# Reading a Nanobody Interface on a MoaD/ThiS Family Protein

An exposed-looking phenylalanine stands out in the C-terminal tail of our target, a bacterial MoaD/ThiS family protein, just before the closing serine and glycines. The binder is a nanobody. All structures and outcomes here are computed, and none has been tested by experiment.

Target: METIMTRILYFGRVGERLGPDGRLELPVGGLAVREIRRRLAARDEVAADALLRPDVRASVDLVVVGEDALARPDQEIAFFSLFSGG

Starting nanobody: EVQLVESGGGLVQTGGSLRLSCTASGSIRSFPTLGWYRQVPGTQYELVAGIIDDGSTIYEDSVKGRFTISRDNAKNTLYLQMNSLKPEDTGMYYCAGLSLRRMSYSWGQGTQVTVSS

Backbone model:
């Protein structure tokens, strides 16, 4: 199975806690958003706290998507939430 | 780039009400998250109320039951209805949203709310 190191963008409170992006090996055929979230969250407790909150949404190629959406390495993938301020 | 402009601030007595408006120069639906933020001089910005793309709302504890956020997509406007105002609600209020298309945050210039005793 081929995988590609893929940049996953973070915005809002997610970005404030984890920085502008995370990196994850994704299969060329993609993974469901729920699995991408789970793998990124598994890195440590800070990542879990930031990504697993109910208000954290996902987008693929600039479209807000649900947990079952497929995301591929050649697409723009982001997790985002409300901005906390400064 | 879609710009956000706040209005509706002013001077009001304790117990009074104000309605803040935030008008987008384009479609407000281009912001999957929108929020009202406030700053009292010498403090950090705090999220007062937020709304996300599924219609869910989030309120800071000190304003729950007194403030209501809402969105009118036809008018490209976000609102904050502020009731039972207290002196501690005094501050500069900002509208801000995440633009996925631009991959950046848009902020308004702010509108001053002053609540006198």
């Amino acid at each position: 199975m081929e995988t590609i190191m893929t940049r996953i963008l973070y915005f809002g409170r997610v970005g404030e806690r984890l920085g502008p992006d995370g990196r994850l090996e994704l299969p060329v055929g993609g993974l469901a958003v729920r699995e991408i979230r789970r793998r990124l969250a598994a890195r440590d407790e800070v990542a879990a706290d930031a990504l697993l909150r109910p208000d954290v949404r996902a987008s693929v190629d600039l479209v807000v998507v649900g947990e079952d959406a497929l995301a591929r390495p050649d697409q723009e993938i982001a997790f985002f939430s409300l901005f906390s301020g400064g | 780039e879609v710009q956000l402009v706040e209005s509706g601030g002013g001077l009001v007595q304790t117990g009074g009400s104000l309605r803040l408006s935030c008008t987008a120069s384009g479609s407000i639906r281009s912001f999957p998250t929108l929020g009202w933020y406030r700053q009292v001089p010498g403090t950090q910005y705090e999220l007062v109320a937020g709304i996300i793309d599924d219609g869910s709302t989030i309120y800071e504890d000190s304003v729950k039951g007194r403030f209501t956020i809402s969105r009118d997509n036809a008018k490209n406007t976000l609102y904050l209805q502020m009731n039972s105002l207290k002196p501690e609600d005094t501050g500069m209020y900002y509208c801000a949203g995440l633009s996925l298309r631009r991959m950046s945050y848009s902020w308004g210039q702010g509108t001053q709310v002053t609540v006198s005793s």

Numbering runs sequentially along each chain, without an antibody scheme. That phenylalanine is target F83. Each mutant is compared with the template, the best design so far, and substitutions always belong to the binder.

## 1. Y105S

Problem: What happens when Y105S shrinks a CDR3 tyrosine?

Solution: The mutant is predicted to bind worse. Y105 lies against target G12 and F83 and hydrogen-bonds to the G12 backbone. With serine, the binder cannot be placed reliably, suggesting that a hydroxyl cannot replace the ring.

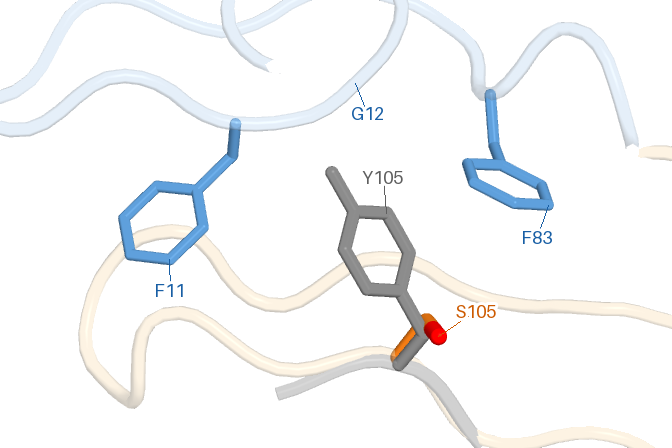
Y105S laid onto the template's pose, with the old side chain gray, the new one orange, and target F11, G12 and F83 blue. In every panel, a dashed line is a polar contact in that particular model; the text follows the consensus of the predictions, so the two can differ.

## 2. Y105I

Problem: How does a hydrophobic replacement, Y105I, fare?

Solution: It scores below the template. The pose is again uncertain, so branched isoleucine seems a poor substitute for a flat ring beside target G12 and F83.

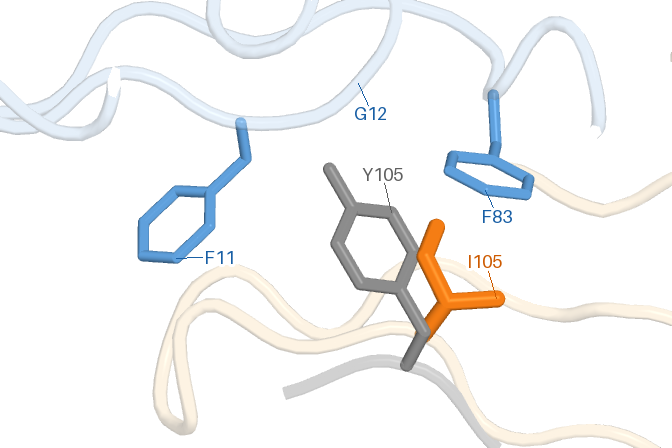
Y105I laid onto the template's pose, with target F11, G12 and F83.

## 3. L98Y

Problem: What does L98Y do in CDR3?

Solution: The modelled interaction gets weaker. L98 nestles against target F11 and F80, whereas tyrosine yields no dependable pose. It may be too bulky for that space.

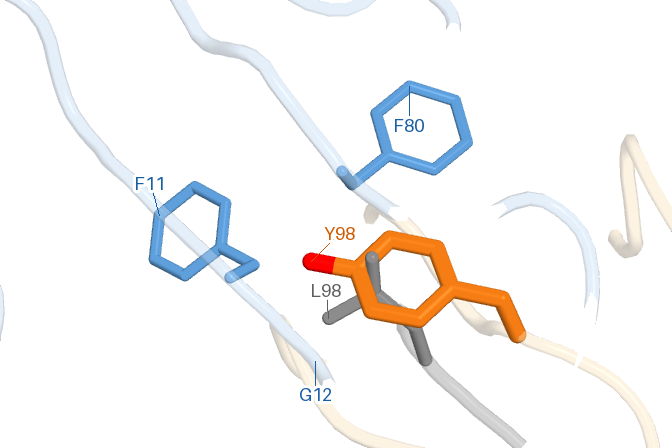
L98Y with target F11, G12 and F80.

## 4. D54E

Problem: Does lengthening a CDR2 acid with D54E matter?

Solution: The prediction is about level, and the template stays. The salt bridge from D54 to target R57 disappears, and binder Y37 loses touch with target S84. Meanwhile binder D53 settles against R57 and binder S56 hydrogen-bonds to it, perhaps compensating.

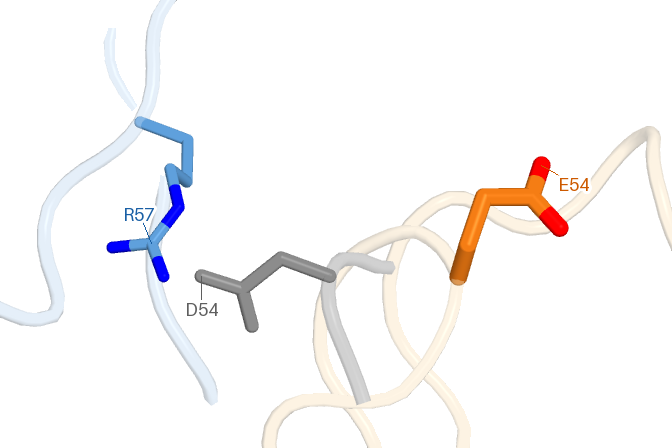
D54E with target R57.

## 5. I51W

Problem: What follows from I51W in CDR2?

Solution: The mutant scores about the same and is not kept. I51 only grazes target L82. The tryptophan mutant's pose is uncertain, so the tie says little about fit.

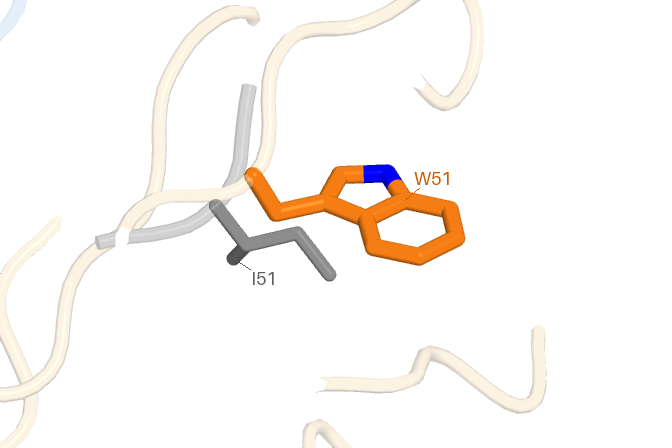
I51W, with no target residue close enough to draw.

## 6. L34I + Y105G

Problem: How does L34I + Y105G, spanning CDR1 and CDR3, compare?

Solution: It comes out behind in the prediction, without a trustworthy pose. L34 merely brushes target L82, while glycine removes the ring that meets G12 and F83. That loss is the likelier cause, though L34I is never tested alone.

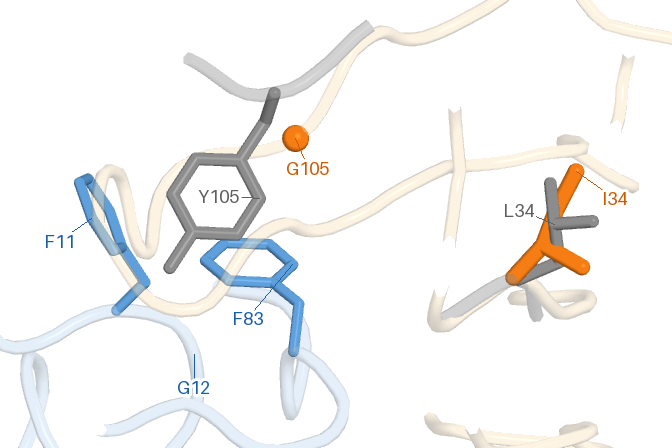
L34I + Y105G laid onto the template's pose, with target F11, G12 and F83.

## 7. M103G + Y105F

Problem: What comes of M103G + Y105F, both in CDR3?

Solution: This mutant is predicted to bind far better and becomes the template. M103 lies along target L9, F11 and E76; glycine only skims F11. F105 lacks the hydroxyl, gives up target G12 and rests against L82, F83 and S84. Binder Y37 leaves target F83, and binder L98 leaves target F11. The ring may seat the tail more favorably, but neither substitution can take sole credit.

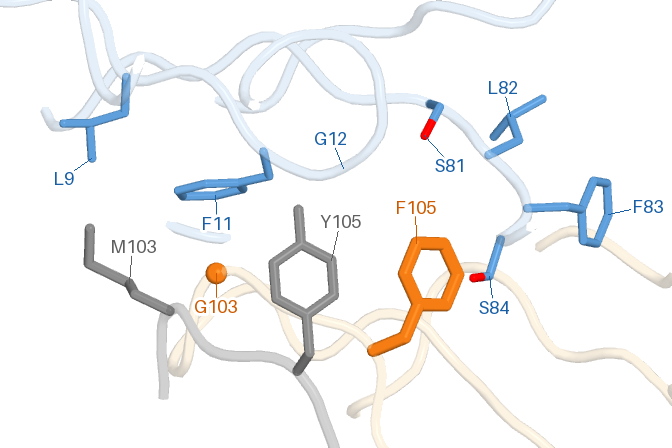
M103G + Y105F with target L9, F11, G12, S81, L82, F83 and S84.

## 8. T33S

Problem: What does removing a CDR1 methyl group with T33S do?

Solution: The modelled interaction gets stronger, and S33 is carried forward. Both threonine and serine hydrogen-bond to the backbone of target L82 and touch L82 and F83. These unchanged contacts do not explain the gain.

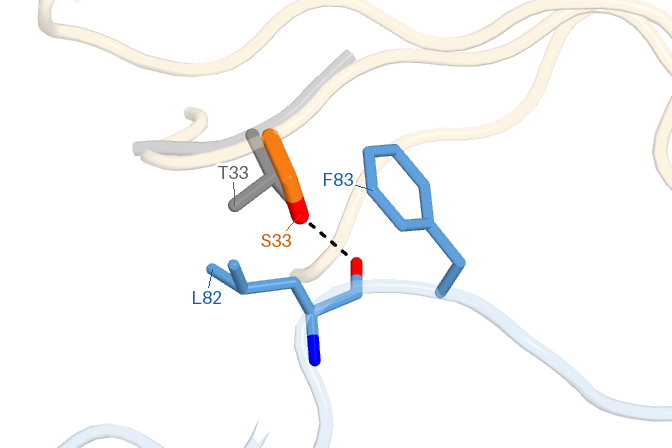
T33S with target L82 and F83.

## 9. G103R

Problem: How does G103R, a long cation in CDR3, fare?

Solution: It comes out ahead in the prediction and is the new template. Where glycine hardly reaches target F11, arginine stretches along L9 and F11 and forms a salt bridge with E76. Binder L98 regains target F11, although binder L100 loses target S59. Arginine's hydrocarbon stem and charged tip appear to suit a greasy patch bordered by an acid.

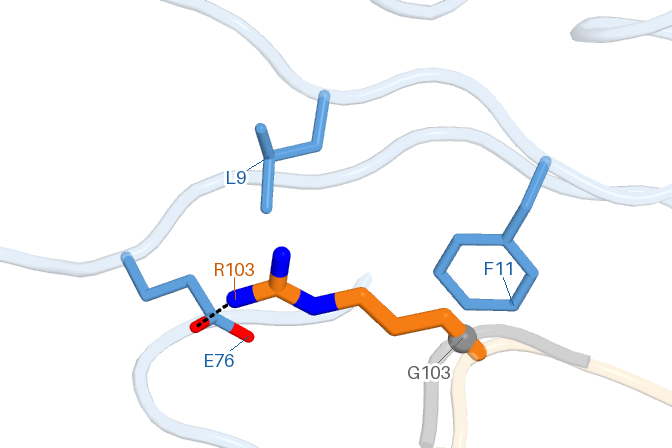
G103R with target L9, F11 and E76.

## 10. I52K

Problem: What about a cation in CDR2, with I52K?

Solution: The mutant scores far below the template. Lysine touches target L82 and F83 just as isoleucine does, so the contacts alone give no reason. Placing a charge against these hydrophobic residues, near target R57, is plausibly costly.

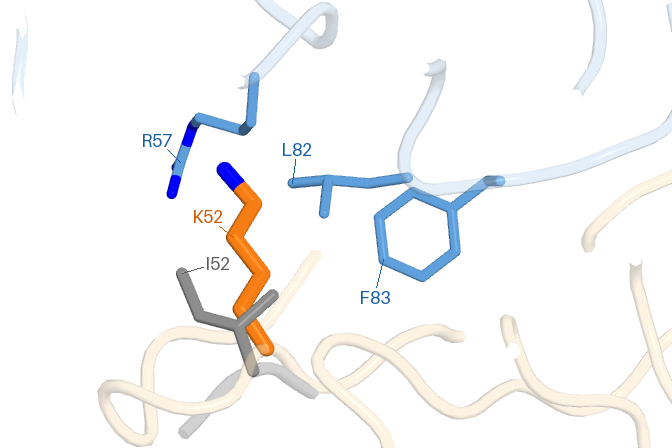
I52K with target R57, L82 and F83.

## 11. R103G + F105Q

Problem: What is the effect of R103G + F105Q in CDR3?

Solution: The modelled interaction gets much weaker. Glycine forfeits the contact with target L9 and the E76 salt bridge, only grazing F11 and F83. Q105 touches target F83 and hydrogen-bonds to its backbone, but lets go of L82 and S84.

The pose shifts: binder S33 loses its L82 hydrogen bond and F83 contact, binder Y37 moves its backbone hydrogen bond from S84 to F83 and meets G85, and binder P32 reaches F80. Undoing G103R explains some of the drop; losing the ring probably adds to it.

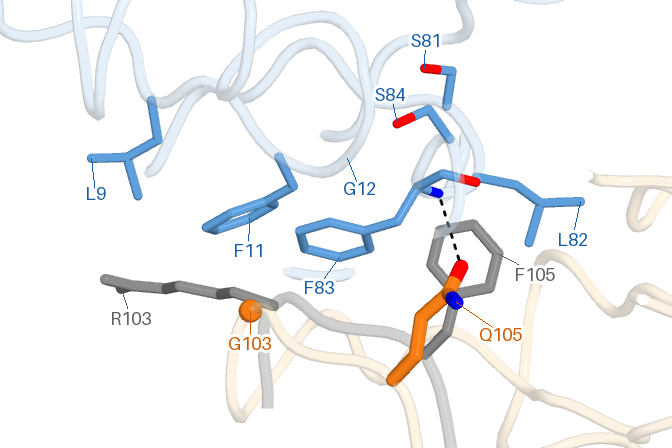
R103G + F105Q with target L9, F11, G12, S81, L82, F83 and S84.

## 12. I58M + R101F

Problem: Where does I58M + R101F, in CDR2 and CDR3, land?

Solution: It is predicted to bind worse. Residue 58 still meets target F83, and residue 101 remains at the fringe of target L62. The contacts neither explain the loss nor single out a substitution.

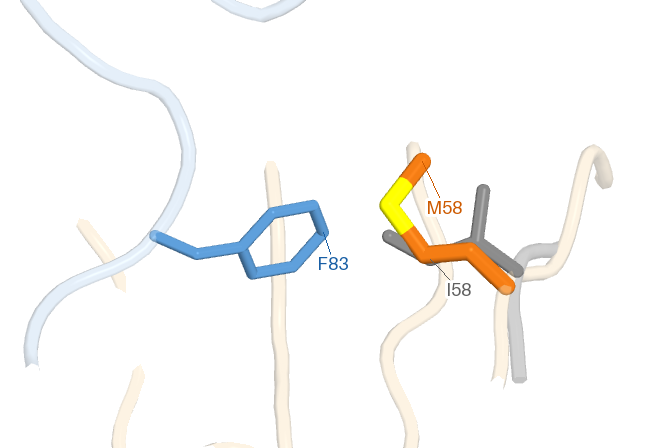
I58M with target F83.

## 13. G50E

Problem: What happens when G50E adds an acid to CDR2?

Solution: The mutant falls far behind in the prediction. G50 sits just within reach of target F83, and glutamate leaves the pose unresolved. Glycine may provide room that a charged side chain would crowd.

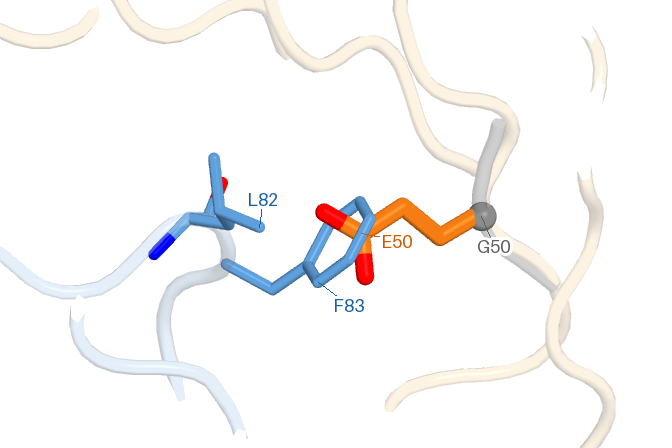
G50E laid onto the template's pose, with target L82 and F83.

## 14. I51V

Problem: Does trimming CDR2 with I51V matter?

Solution: Predicted binding is essentially unchanged, and I51 stays. Either residue makes only glancing contact with target F83. Together with the tryptophan tie, this suggests a peripheral position.

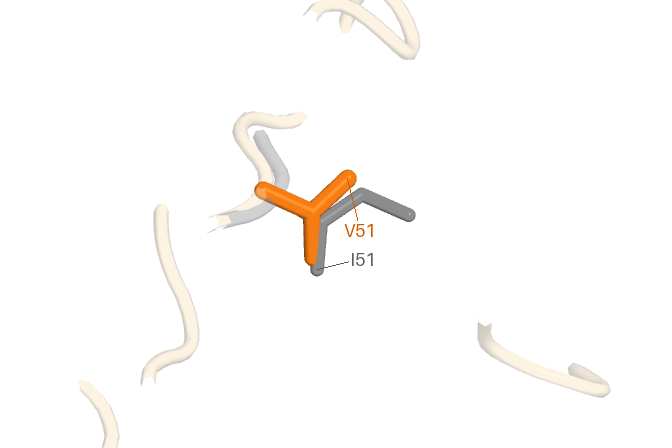
I51V, with no target residue close enough to draw.

## 15. L34G + L100F

Problem: How does L34G + L100F, in CDR1 and CDR3, perform?

Solution: It scores far below the template and has no reliable pose. L34 scarcely touches target F83, while L100 fits among F11, L62 and F80. Phenylalanine could overfill that space, or glycine could loosen the nanobody's fold; the pair leaves both possible.

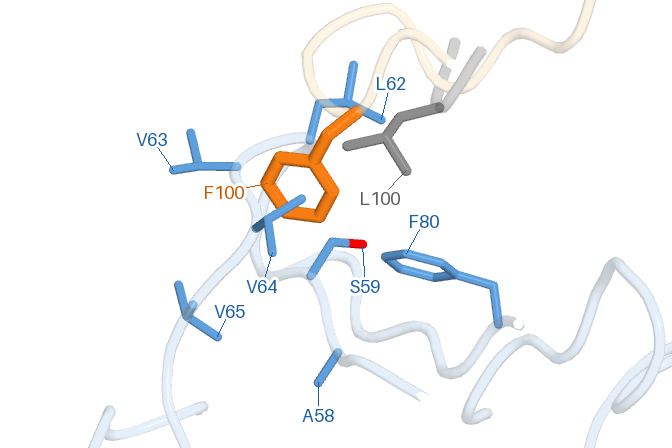
L100F laid onto the template's pose, with target A58, S59, L62, V63, V64, V65 and F80.

## 16. L98Y + L100R

Problem: What does L98Y + L100R do to CDR3?

Solution: The mutant is predicted to bind far worse, and its placement is uncertain. Both leucines contact target F11 and F80, with L100 also reaching L62. Bulk and charge probably suit this patch poorly, but L98Y already fares worse alone on an earlier template, so arginine's share is unknown.

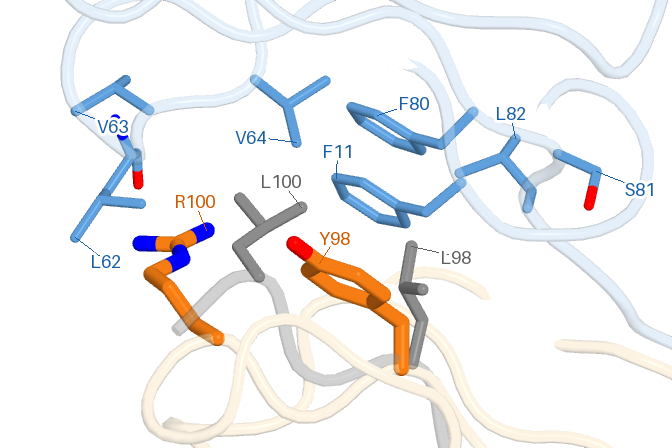
L98Y + L100R laid onto the template's pose, with target F11, L62, V63, V64, F80, S81 and L82.

## What the target wants

The best design is mutant 9, carrying T33S + M103R + Y105F relative to the start. It is predicted to bind far better than the starting nanobody, with moderate confidence in the interface.

Final nanobody: EVQLVESGGGLVQTGGSLRLSCTASGSIRSFPSLGWYRQVPGTQYELVAGIIDDGSTIYEDSVKGRFTISRDNAKNTLYLQMNSLKPEDTGMYYCAGLSLRRRSFSWGQGTQVTVSS

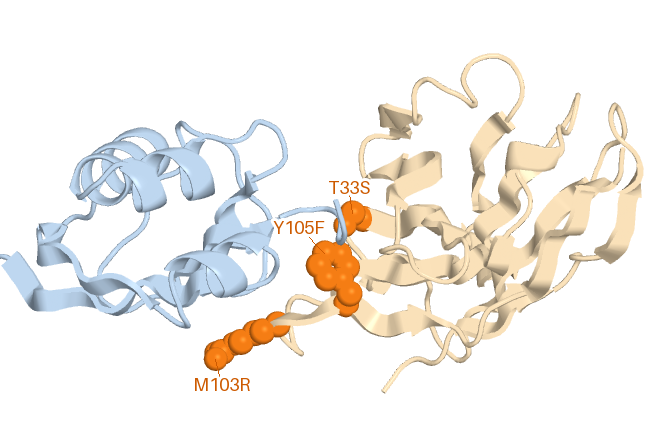
The final complex, with the target pale blue, the binder pale orange, and side chains that differ from the start as orange spheres.

The predictions favor a largely hydrophobic cradle for the target's L82, F83 and S84: an aromatic ring at binder 105, phenylalanine in the best design, supported by L47, I52, I58 and W107, with G50 left small. Binder S33 and Y37 hydrogen-bond to the tail's backbone.

On the neighboring patch, they favor leucines at binder 98 and 100 against target F11 and F80, and arginine at 103 to cover L9 and F11 while pairing with E76. Binder 51 and 54 appear less sensitive.

The changes to avoid, on these predictions, are removing the ring at 105, putting lysine at 52 or glutamate at 50, and enlarging 98 to tyrosine. Bulk or charge at 100 is also suspect, though seen only in paired substitutions.